The target is a bacterial DUF2442 domain-containing protein.

Target sequence: MSTLTETTPTAKRKFRRAFVPQSALAQTIEFADDLIHVFLTDGRIISVPVIWFPLLHEATPEQRAAYEIGGGGISLHWPEIDEDLSVASLLAGADWQAA

Starting nanobody, numbered sequentially along its chain: QWQLVESGGGLVQAGGSLRLSCTASGFTSRNVVMGWYRQTAGNEREWVAFIFYRPQDIYADSVKGRFTISRDNAKNTVYLQMNSLKPEDTAVYYCAAEELLPKITVLNDLKYWGQGTPVTVSS

Structure prediction before any mutation:
């Protein structure tokens, strides 16, 4: 099994239901190594380098953990360090190589 | 190349327990999501449980309280402890994984899959 095939891409009704773009809202985030992972309600995980956001890169673990979810998941806010991110901008940034 | 190797499947009586293992190779980072899926005869694959790098676990409703997923990062291995097994748990169990890189990862369609390990629960 050195090469994984496309045997898994077959659409599943249950899984397709979970991937609905109009409900792509942030639920939680995690910082791991040099990445930030944003977990979305539609079953996607946005993973981007923390260094893209210098204020977050320089922040302590406590400051990074002190975020607020805005608009029911449309945005993320770190009031202590004055950083604000939108899910839309994170999605655009995650596709930067494709765009 | 990434490889996922499942083990621990077999025959077990209803009410019994079984522990599945999945060892991953080719990963270079601890930023890996891994999960277990199963496929019963004549049906689509359904997810069972998945685990992130941290101990944040998610289970399908049908297995909550009976199955426990865990991870040994030093061995790059994920376990599925299956207790109180029922005949309806009979399926081929697949391990799946994807490295979380600067991109978007879709949990319903992970990139790498193992060959599967059969589990039969006799009544």
């Amino acid at each position: 099994m050195s090469t994984l095939t496309e045997t898994t891409p077959t659409a599943k009704r249950k899984f397709r239901r979970a991937f609905v773009p109009q409900s792509a809202l942030a639920q939680t985030i995690e910082f791991a190594d040099d990445l930030i992972h944003v977990f979305l309600t539609d079953g996607r995980i946005i993973s981007v380098p923390v260094i893209w956001f210098p204020l977050l890169h320089e922040a302590t673990p406590e400051q990074r953990a002190a975020y607020e979810i805005g608009g029911g998941g449309i945005s993320l806010h770190w009031p202590e360090i004055d950083e604000d991110l939108s899910v839309a901008s994170l999605l655009a940034g995650a596709d930067w190589q494709a765009a | 190349q990434w490889q996922l190797v499942e083990s621990g499947g077999g025959l077990v009586q209803a009410g019994g327990s079984l522990r599945l293992s999945c060892t991953a190779s080719g990963f270079t980072s601890r930023n890996v999501v891994m999960g277990w899926y199963r496929q019963t005869a004549g049906n689509e694959r359904e997810w069972v449980a998945f685990i992130f790098y941290r101990p944040q676990d998610i289970y399908a409703d049908s297995v909550k309280g009976r199955f426990t997923i865990s991870r040994d990062n030093a061995k790059n291995t994920v376990y599925l402890q299956m207790n109180s097994l029922k005949p309806e748990d009979t399926a081929v169990y697949y391990c799946a994984a994807e490295e979380l890189l600067p991109k978007i990862t879709v949990l319903n369609d992970l990139k790498y899959w193992g060959q599967g390990t059969p589990v039969t629960v006799s009544s």

Every structure and change in binding described here is computed by a model, not measured.

The nanobody's Q56, in CDR2, only grazes target T28 and E30. What does Q56A do?

Prediction: Computed binding stays about level, so the starting design remains the template, the best design so far. A56 brushes target E30, the pose shifts, and binder N108 leaves target F15. The glutamine seems to contribute little here.

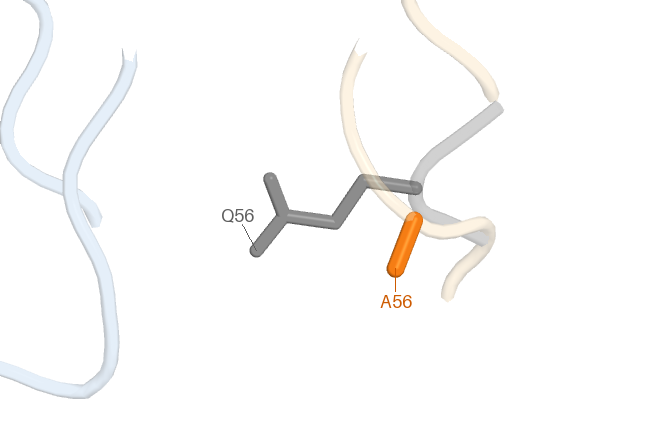
Q56A, with the old side chain gray and the new one orange; target residues, blue in close-ups, are too distant to appear. Here and below, any dashes link polar atoms that lie close in one sampled model; only those that persist from model to model count as bonds in the text.

In CDR3, the template's N108 rests against target F15. How does N108D fare?

Prediction: The variant is far less likely to bind, by the model, and is set aside. It has no reliable pose. The previous variant loses the F15 contact harmlessly, so the added negative charge is the likelier problem.

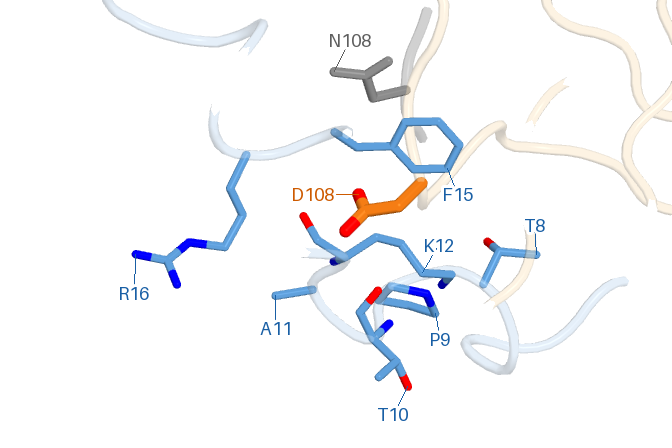
N108D beside target K12, F15 and R16.

Binder K111, also in CDR3, makes no lasting contact with the target. Does K111M matter?

Prediction: Computed binding drops sharply, and K111 stays. The model cannot place this variant with confidence, and the contacts do not explain why.

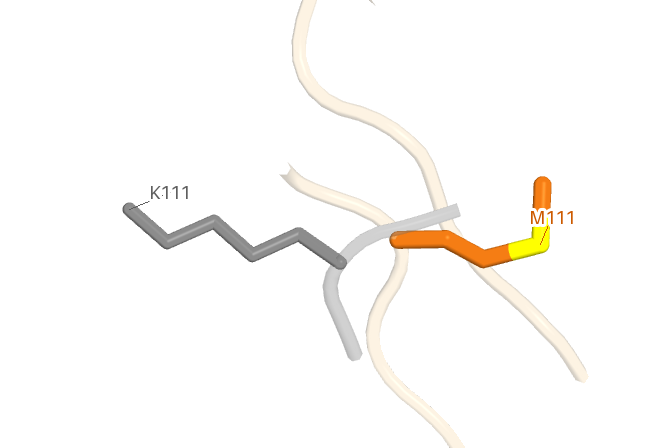
K111M, with no target residue near enough to show.

The backbone of CDR3 residue K103 hydrogen-bonds to that of target S47. What follows from K103G?

Prediction: This variant is predicted to bind more tightly and becomes the template. The backbone bond survives, while the pose shifts and binder N108 parts from target F15. Glycine's flexibility may let the loop settle more comfortably along the target strand.

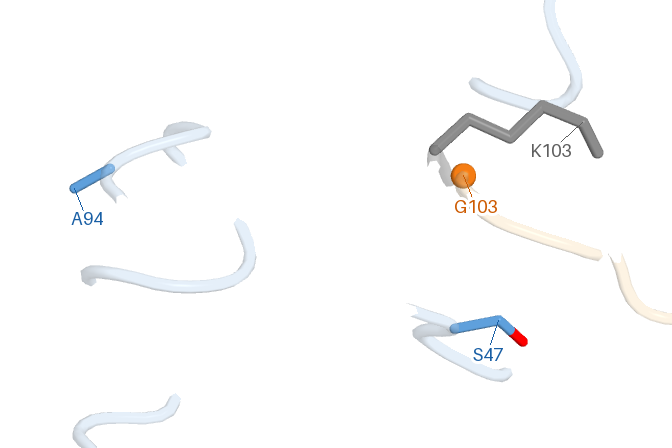
K103G with target S47 and A94.

In CDR2, F52 lies against target F39. What is the effect of F52L?

Prediction: Modelled binding hardly changes, and the template keeps F52. Leucine touches target E30, H37 and F39, while binder R30 gains a salt bridge to target D33 and binder V33 meets target I45. A sizeable hydrophobic side chain apparently serves here even without a ring.

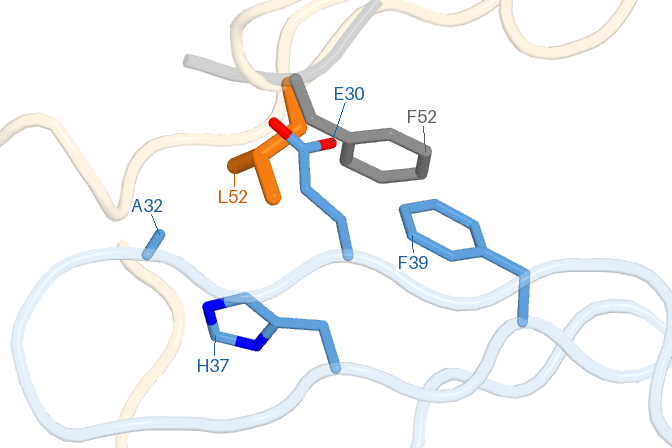
F52L among target E30, A32, H37 and F39.

E99 in CDR3 has no consistent partner on the target. How does E99G compare with the template?

Prediction: The two are about equally likely to bind, by the model, so the swap is not kept. G99 has no steady partner either. Binder R30, N31 and V33 gain contacts with target D33, L35 and I45, respectively, but N31 loses its hydrogen bond to D33, and these changes may cancel.

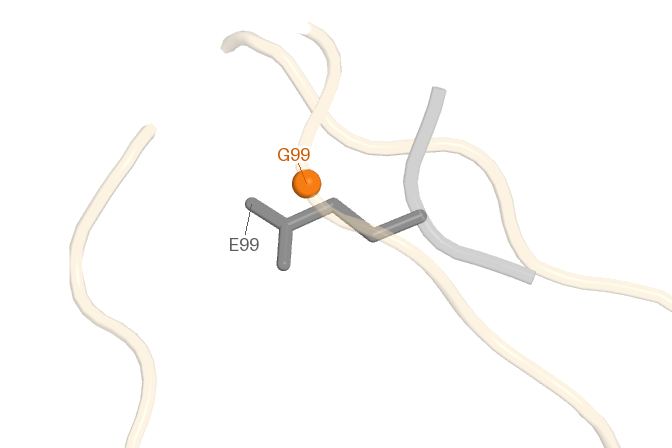
E99G, with no target residue close by.

P55 in CDR2 makes no regular target contact. What happens with P55G?

Prediction: Computed binding goes up, and the swap joins K103G in the template. The backbone of G55 now hydrogen-bonds to target E30. Binder Q56 also gains a backbone bond and packing with E30, and binder P102 reaches target Q97. Replacing proline frees the loop and supplies a backbone NH, which probably suits the acidic E30.

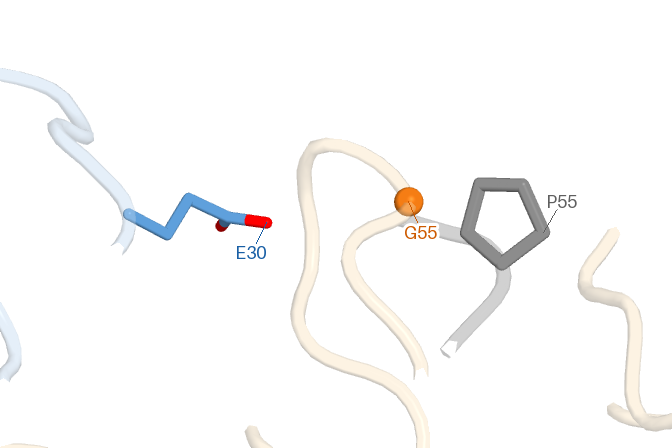
P55G next to target E30.

CDR3 residue L107 sits against target F39 and G43, with a backbone-to-backbone hydrogen bond to G43. What does L107Q do?

Prediction: It gives a much poorer predicted binder, so L107 stays. Glutamine keeps both interactions with G43 but loses F39. A polar amide is probably a poor substitute for leucine against that aromatic ring.

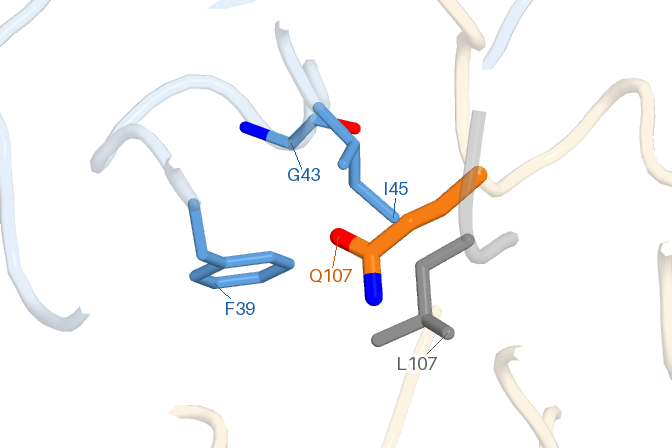
L107Q with target F39, G43 and I45.

In the current template, binder F52 touches target E30, H37 and I45. How does F52Y fare?

Prediction: The variant is predicted to bind more weakly and is dropped. Tyrosine trades those contacts for target F39, and binder Q56 loses its backbone bond to E30. The added hydroxyl may push the ring into a less favorable position.

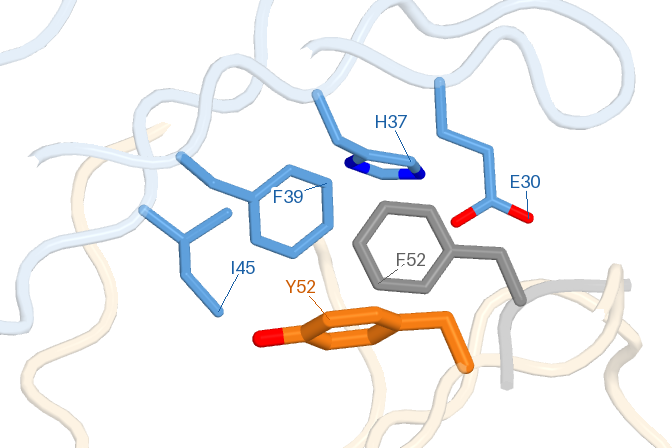
F52Y amid target E30, H37, F39 and I45.

T105 in CDR3 pairs with target I45 through a hydrogen bond between their backbones. What comes of T105I?

Prediction: Computed binding falls steeply, and the template keeps T105. The backbone bond persists and binder P102 gains target P49, but binder Q56 loses its backbone bond to target E30. These changes do not clearly explain so large a fall; threonine's hydroxyl or smaller size may help shape the loop.

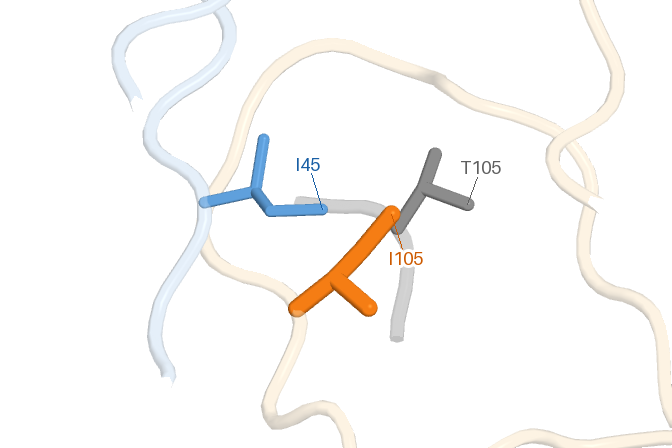
T105I alongside target I45.

Binder L100, in CDR3, leans on target H37 and I45. What is the result of L100E?

Prediction: By the model, binding becomes much less likely, and the swap is discarded. Glutamate keeps H37 but loses I45 and lies near target E30. The pose shifts, and binder N31 loses its hydrogen bond to H37. Repulsion between the two acids probably compounds the loss of hydrophobic contact.

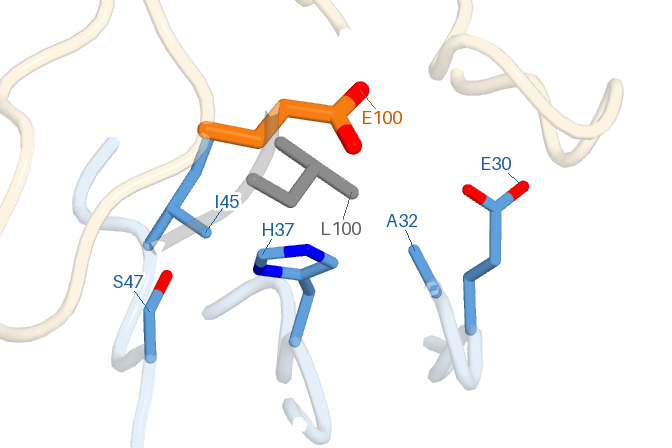
L100E near target E30, H37 and I45.

The template's G103 holds the backbone hydrogen bond to target S47. What does G103P do?

Prediction: Expected binding is far weaker, so G103 remains. No dependable pose emerges. Unlike lysine and glycine, proline has no backbone NH and tightly restricts the chain, which probably disrupts pairing with the target strand.

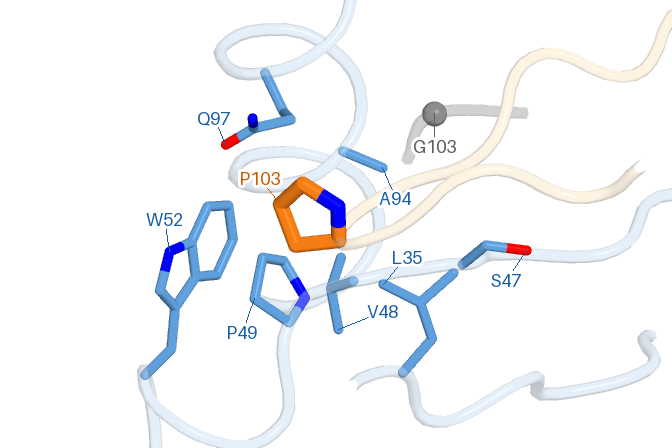
G103P with target L35, S47 and P49.

I104 in CDR3 nestles against target R44, I46 and A94. How does I104F compare?

Prediction: It is a poorer predicted binder, and I104 is retained. Phenylalanine keeps those partners and adds L91 and D95 on a target helix, while binder P102 loses target Q97. The larger ring may crowd the site despite touching more of it.

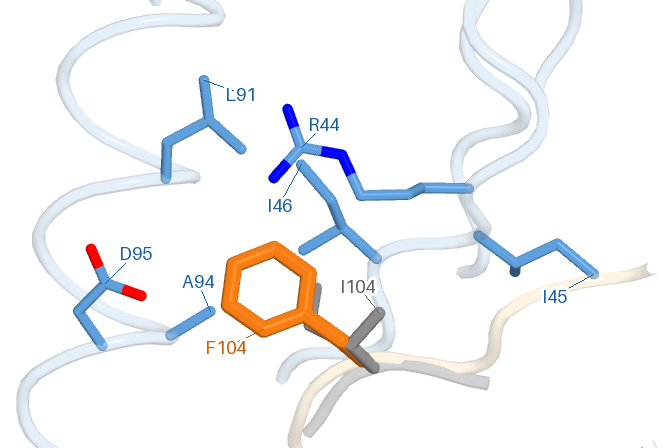
I104F among target R44, I46, L91, A94 and D95.

With binder L100 against target H37 and I45, what follows from L100D?

Prediction: Computed binding goes down a long way, leaving the template unchanged. There is no trustworthy pose to inspect. Taken with L100E, this suggests that the patch favors a hydrophobic side chain over an acid of either length.

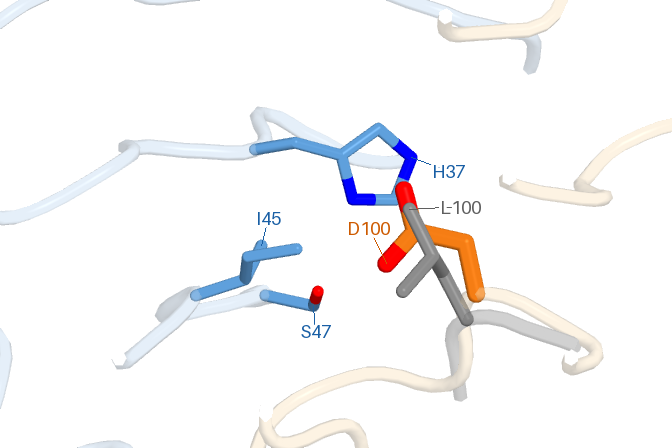
L100D beside target H37, I45 and S47.

Binder L107 contacts target F39 and G43 and bonds to the G43 backbone. What about the isomeric swap L107I?

Prediction: The variant is predicted to bind much more weakly and is not kept. Its placement on the target is uncertain. Since glutamine also fares badly, the site may need both leucine's hydrophobicity and its shape, which branches farther from the backbone than isoleucine's.

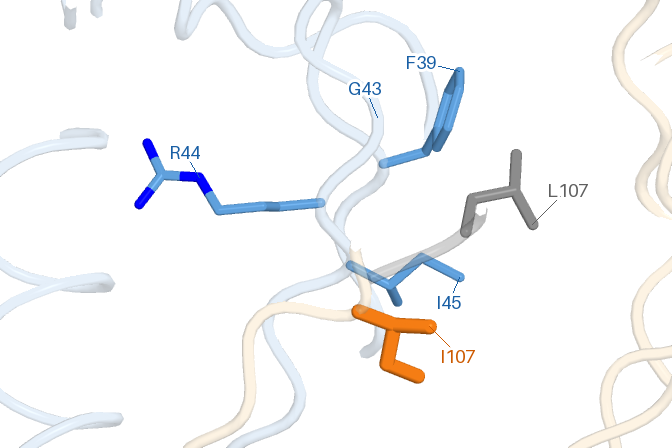
L107I with target F39, G43, R44 and I45.

Binder Q56 now touches target T28 and E30, hydrogen-bonding to T28 and, through its backbone, to E30. What does Q56A do in this setting?

Prediction: The variant is a better predicted binder and becomes the template. Alanine gives up the T28 hydrogen bond but keeps the other interactions. Binder F50 and F52 gain contacts with target F39 and V38, respectively, and binder R54 hydrogen-bonds to the backbone of target F31. The same swap is neutral in the starting design, so a small side chain may help only once CDR2 lies close to the target.

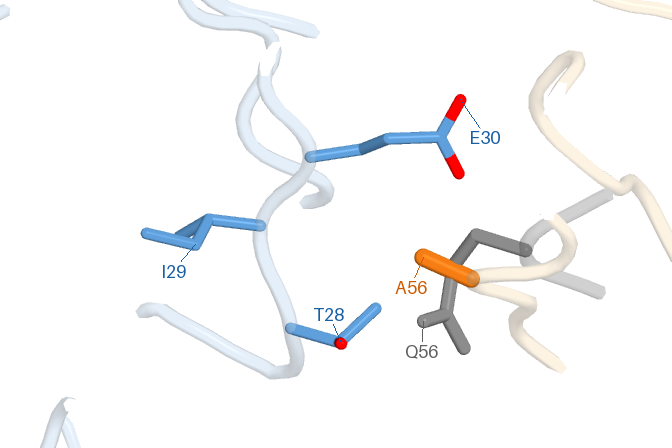
Q56A against target T28, I29 and E30.

Binder F52 now reaches target E30, H37, V38, F39 and I45. How does F52V fare?

Prediction: Computed binding goes down sharply, and F52 stays. Valine holds only E30 and F39, the pose shifts, and binder V33 and F50 both lose F39. Valine seems too short for a space that phenylalanine or leucine can fill.

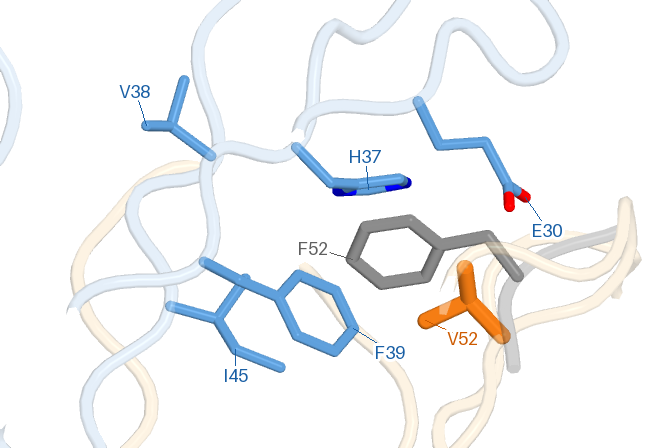
F52V with target E30, H37, V38, F39 and I45.

The best design overall carries K103G, P55G and Q56A. It is a far better predicted binder than the start, with a confidently modelled interface.

Final sequence: QWQLVESGGGLVQAGGSLRLSCTASGFTSRNVVMGWYRQTAGNEREWVAFIFYRGADIYADSVKGRFTISRDNAKNTVYLQMNSLKPEDTAVYYCAAEELLPGITVLNDLKYWGQGTPVTVSS

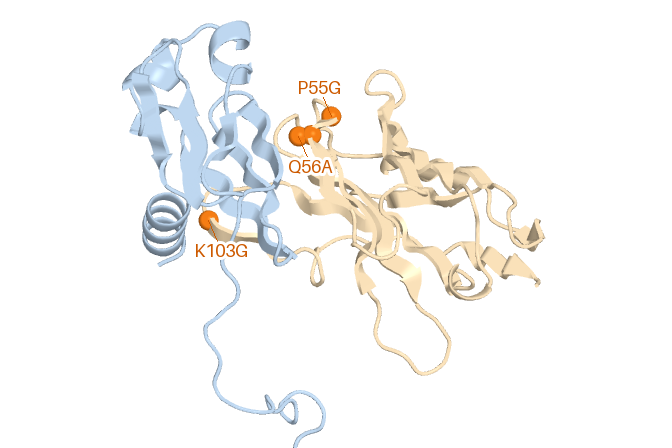
The final complex, with the target pale blue, the binder pale orange and the side chains that differ from the start as orange spheres.

The predictions favor a binder that meets this target's strands with backbone hydrogen bonds and well-fitted hydrophobic side chains. In CDR3, positions 103, 105 and 107 pair with the backbones of target S47, I45 and G43. The preferred residues there are glycine, threonine and leucine, supported by leucine at 100 against target H37 and I45 and isoleucine at 104 between target R44 and A94.

In CDR2, the backbone from 53 to 56 hydrogen-bonds to target E30, with glycine favored at 55 and alanine at 56. Position 52 suits a large nonpolar side chain near target H37 and F39. In CDR1, R30 forms a salt bridge with target D33 and N31 hydrogen-bonds to target D34 and H37, though no variant tests either.

The model disfavors acids at binder position 100, proline at 103, phenylalanine at 104, isoleucine at 105, glutamine or isoleucine at 107, and valine or tyrosine at 52. N108D and K111M are also best avoided, as both greatly weaken the starting design's predicted binding.